User: A tryptophan sits in a helix at this site on a bacterial phage P1-related protein. How does the starting minibinder meet it?

Target: MNEATDWLPPLVLFRDYDGDWDRYLNALYGWFKQDFIDSKPVFQGKRLGLKRHPLTHGKEATFWHMISEGKDEASRTPDFRRCERIRWPRPVIEHNEAPKVKWWVSVKRNENRIHIWLEDEDYIVVLADRKGFLLPWTAFLITREHTRRKLRKEYEAYWKNRPQKG

Starting binder: MSEEERELAERKRRAKELVREFASLVERGEYNDEIIEEYGRRIGALVKGLGVNIFLSKAKSYARKGDKEEALKGLKELIAEI

Predicted structure:
Amino acid sequence: MNEATDWLPPLVLFRDYDGDWDRYLNALYGWFKQDFIDSKPVFQGKRLGLKRHPLTHGKEATFWHMISEGKDEASRTPDFRRCERIRWPRPVIEHNEAPKVKWWVSVKRNENRIHIWLEDEDYIVVLADRKGFLLPWTAFLITREHTRRKLRKEYEAYWKNRPQKG
Amino acid sequence: MSEEERELAERKRRAKELVREFASLVERGEYNDEIIEEYGRRIGALVKGLGVNIFLSKAKSYARKGDKEEALKGLKELIAEI
């Protein structure tokens, strides 16, 4: 058994809620509250905040970013693959230095973005670093090979001239 | 009223008409997955936004499941959101 990822919770599947959208969404939000509001994840000693505004149907912007796909708010729509993994971001963030997890920092639009990549599951969590104030930004499955290659190159470039862990 | 505001109001009016058409089909049980996807595409082309997309996703999900009551409720919420 590979104990490096035995901390991943099971997927939260829509079919387990008998196709009931309202029950499913309520369950997803309940997990989000537990994992990000009732207590805060920690990344390398820094406690995460969250982006509250804009609220949509009474729920925080971070919540919607975690379960939706889209380039902007106009195109953003719920994505079942992200919904199913609602419970994955927190343990991935907190196990960021586990042997099978890759993390690195890149600069995007004059802001540091922390990437935490669970490579065996093709799953990545991205945090925004607002000068030491960390926010969960997005989390998603990597489905395209060119994306995987780009991410690997970014990871390798970041660590090229830095001490690496064992 | 500006021309831009008039055009948006027209798109919203047409989107609501499509939602009512879809609701009528759902109420009569005269639909399938293709009809659900086609109405979803046409409505989404006229109006945008996360709130609209959430209720559209909800209505489509209940319609695919055959839950007429919840699908119609979702379509009513969608009209109010548009």

Model: That tryptophan, target W64, touches L50 and I54 on the binder's third helix. Farther along, binder K58 and Y62 meet target W21 and its acidic neighbours, D20 and D22. All structures and effects described here are predicted by models, and none has been checked by experiment.

User: Taking this design as the parent, what does G49L do?

Model: It underperforms badly in silico. Binder G49, in the loop before helix 3, shares a backbone hydrogen bond with target A74, whereas the mutant cannot be placed reliably. The loop may need glycine's small size or unusual backbone freedom.

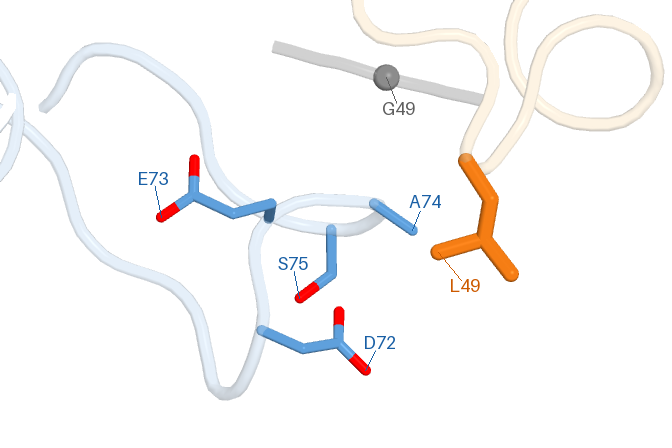
G49L overlaid on the parent's pose near target E73 and A74, with the old residue gray, the new one orange and the target's residues blue. Here and below, any dashes link polar atoms that lie close in one sampled model; a bond that most other predictions lack is treated as absent in the text.

User: What about I54S?

Model: The predicted effect is strongly negative. Binder I54 nestles against target H57, W64 and P78, and with serine no dependable binding arrangement emerges. A small polar group probably cannot fill the space among these rings.

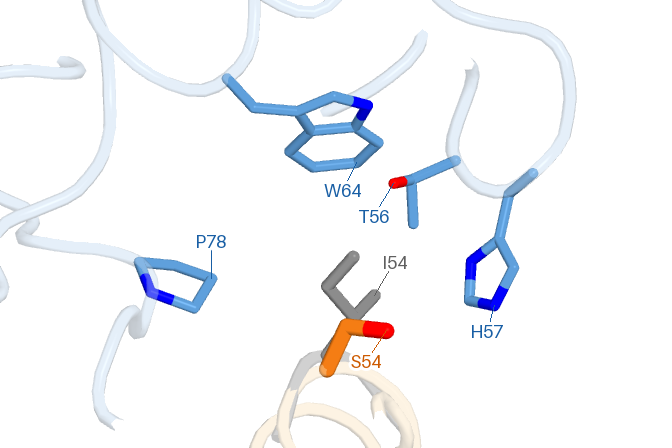
I54S overlaid on the parent's pose, with target H57, W64 and P78.

User: And F55S, next door?

Model: It is predicted to be very harmful. Binder F55 rests against target H57, and serine leaves the docking uncertain, perhaps because it offers too little nonpolar surface.

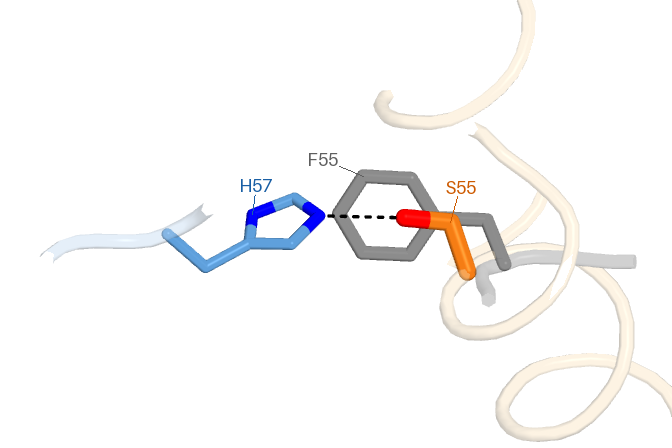
F55S beside target H57.

User: How does F55L fare?

Model: This mutant far outperforms the parent in silico and replaces it. Leucine keeps the contact with target H57, while binder N53 gains a hydrogen bond to the backbone of target A74. A hydrophobic side chain smaller than phenylalanine may let the helix settle better.

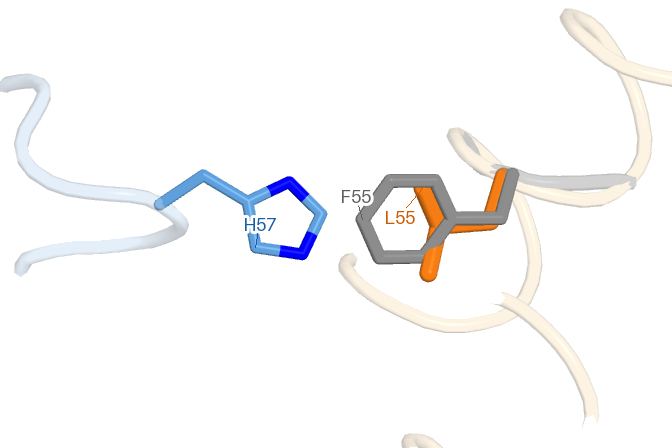
F55L beside target H57.

User: What happens with N53T and K65L together?

Model: Their predicted effect is sharply negative. On the parent's helix 3, N53 hydrogen-bonds to the target backbone at A74 and R76 and touches T77, while K65 lies against target G19. The mutant has no trustworthy placement. Losing asparagine's amide could matter, but the blame cannot be divided between the substitutions.

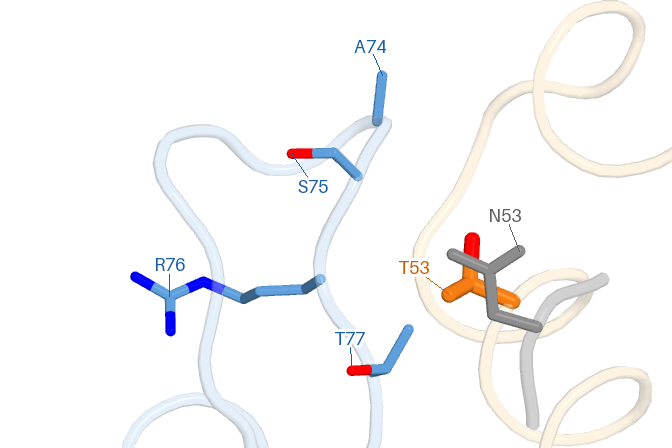
N53T with target A74, R76 and T77.

User: What does L50N do?

Model: It underperforms by a wide margin in silico. Binder L50 fits against target T56, W64 and R76, but with asparagine the complex is unresolved. Burying a polar amide there is probably costly.

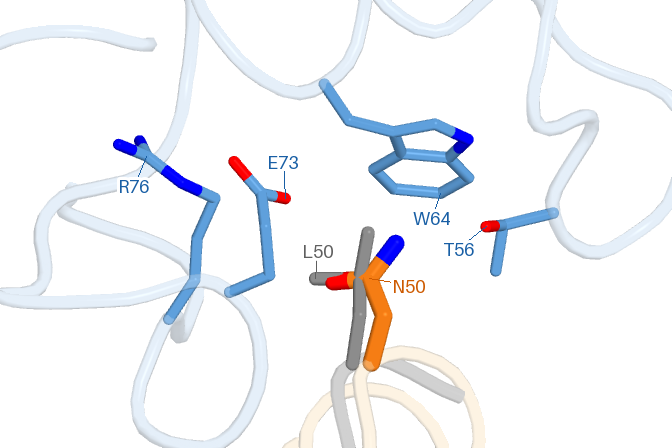
L50N overlaid on the parent's pose, with target T56, W64 and R76.

User: And G44K combined with E70K?

Model: The pair is predicted to be helpful, and both are carried forward. On binder helix 4, E70 sat near the similarly charged target D22, whereas K70 forms a salt bridge with target D20. On helix 2, G44 had no steady contact, and K44 only grazes target T77. Binder K65 also regains a hydrogen bond to the backbone of target D18. Matching the acidic patch is a plausible explanation, though neither substitution is assessed alone.

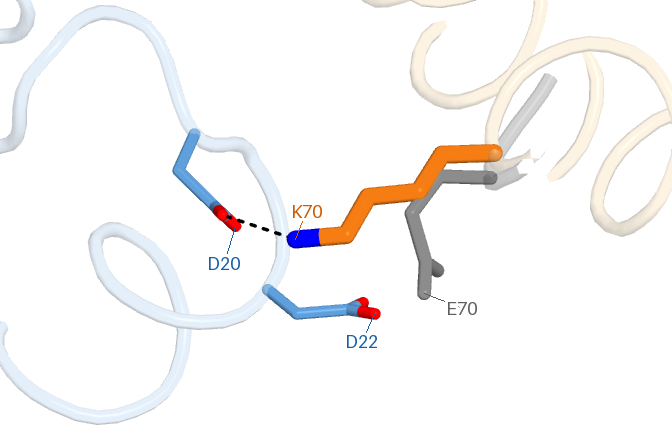
E70K near target D20 and D22.

User: What if that lysine becomes arginine, K70R?

Model: The mutant underperforms in silico, so lysine stays. Both side chains form a salt bridge with target D20, leaving the difference unexplained by the contacts.

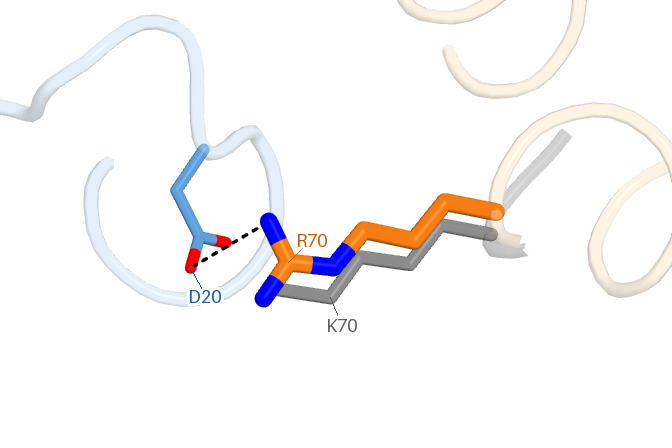
K70R beside target D20.

User: How about I54Y?

Model: It is predicted to be highly harmful. Tyrosine keeps target W64 and P78 but trades H57 for W21 and L25. Meanwhile, binder S57 loses contact with target P78, and binder Y62 stops packing against target W21. The larger ring seems to disturb its neighbours' fit.

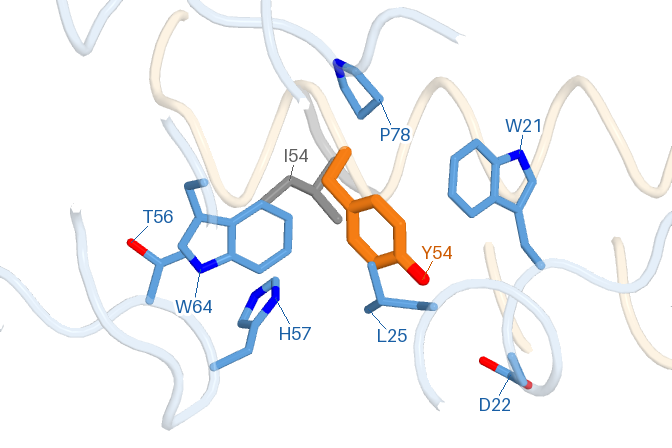
I54Y among target W21, L25, H57, W64 and P78.

User: And L50Y?

Model: The predicted effect is strongly negative. Leucine's packing with target T56, W64 and R76 gives way to an uncertain binding arrangement. Taken with L50N, this suggests the position needs both moderate size and nonpolar character.

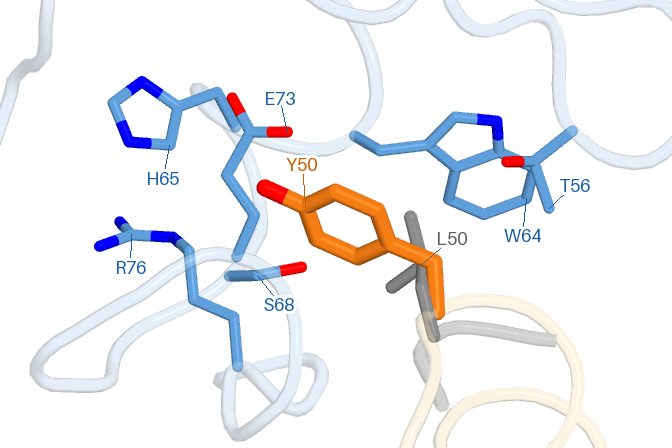
L50Y with target T56, W64 and R76.

User: What comes of K48H plus Y62W?

Model: This mutant underperforms severely in silico. In the parent, loop residue K48 touches target A74. Binder Y62 lies against target D20 and W21, hydrogen-bonding to D20 and to the backbone of W21 and D22. The mutant cannot be positioned with confidence. Loss of tyrosine's hydroxyl may contribute, but either substitution could be responsible.

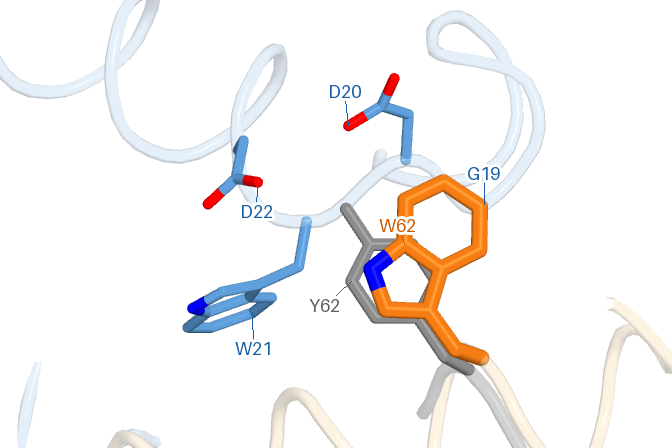
Y62W near target D20, W21 and D22.

User: What about N53Q with L55Y?

Model: Together they are predicted to be very harmful. Binder Y55 still meets target H57, but Q53 loses asparagine's hydrogen bonds to the target backbone and merely brushes R76, T77 and P78. Binder I54 and S57 also lose their packing with target P78. Extra bulk at either substituted position might shift the helix.

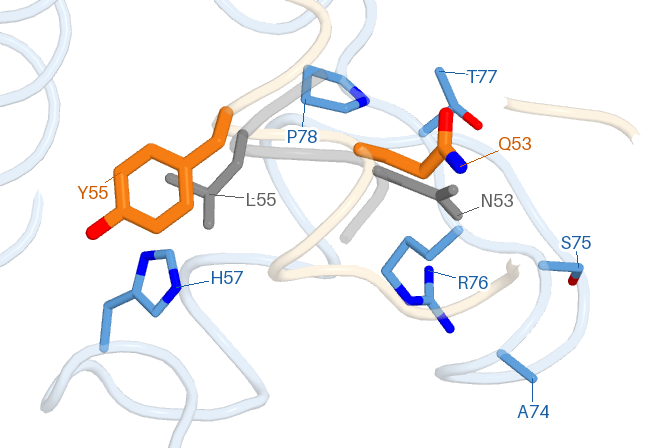
N53Q and L55Y with target H57, A74, R76, T77 and P78.

User: How does S57V compare?

Model: It outperforms in silico and becomes the parent. On binder helix 3, serine touched only target P78, whereas valine reaches W21 and F80 as well. The added nonpolar packing apparently outweighs the loss of binder N53's hydrogen bond to target A74.

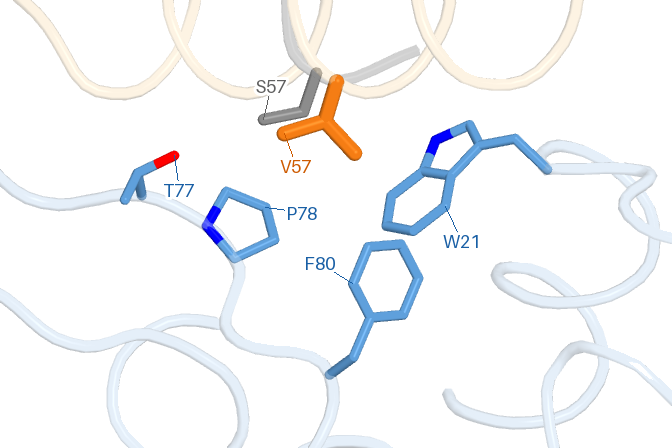
S57V among target W21, P78 and F80.

User: And E81H?

Model: The predicted effect is negative. E81, on binder helix 4, hydrogen-bonds to target H57, while histidine makes no lasting contact. The carboxylate is probably a better partner for that ring.

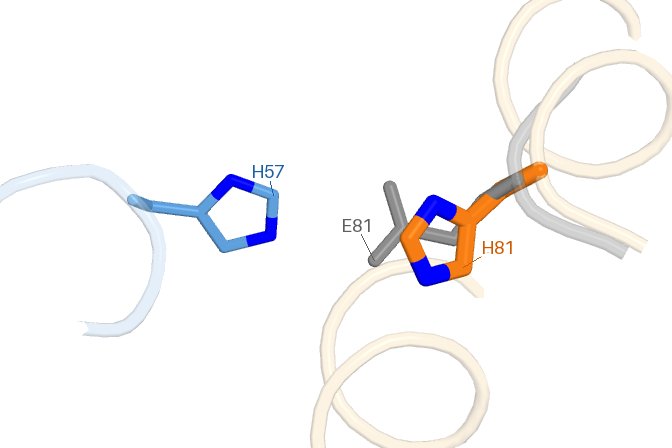
E81H near target H57.

User: What does K48Q do?

Model: It is predicted to be harmless but brings no clear gain, so the parent stays. Both side chains lie against target A74, suggesting that this loop contact does not need a positive charge.

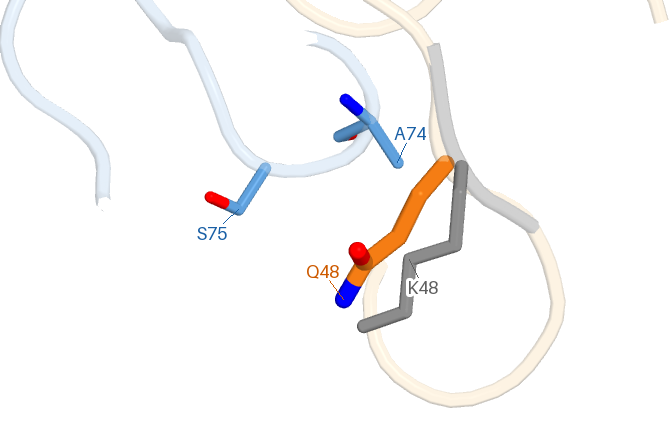
K48Q beside target A74 and S75.

User: Which design comes out best overall?

Model: The one carrying G44K, F55L, S57V and E70K. It far outperforms the start in silico, and its interface is predicted with confidence.

Final binder: MSEEERELAERKRRAKELVREFASLVERGEYNDEIIEEYGRRIKALVKGLGVNILLVKAKSYARKGDKEKALKGLKELIAEI

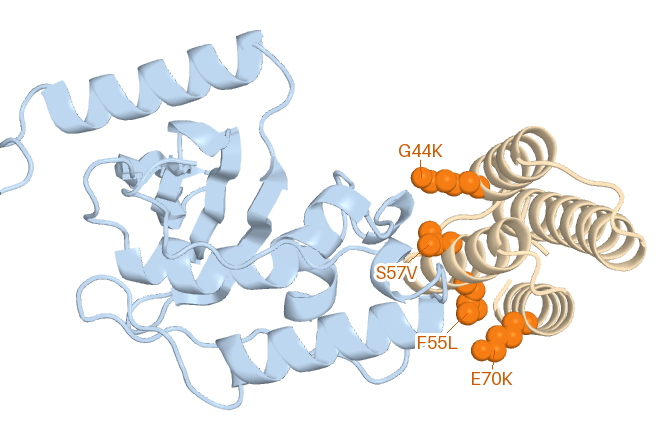
The final complex, with the target pale blue, the binder pale orange and side chains that differ from the start as orange spheres.

User: So what does this target want from a binder?

Model: The predictions favor a third helix bearing modestly sized aliphatic side chains: L50 and I54 against target W64, L55 against target H57, and V57 among target W21, P78 and F80.

Around that core, they favor keeping glycine at binder position 49 and well-placed polar groups. Binder N53 bonds to the target backbone and Y62 to the target's D20 region, although both are varied only in paired substitutions. Binder E81 pairs with target H57, and lysines at binder positions 58 and 70 complement target D22 and D20, with lysine preferred over arginine at 70. Position 48 accepts either lysine or glutamine.

In the binder, the predictions argue against leucine at 49, small polar residues at 50, 54 or 55, and bulky aromatic rings at those same positions.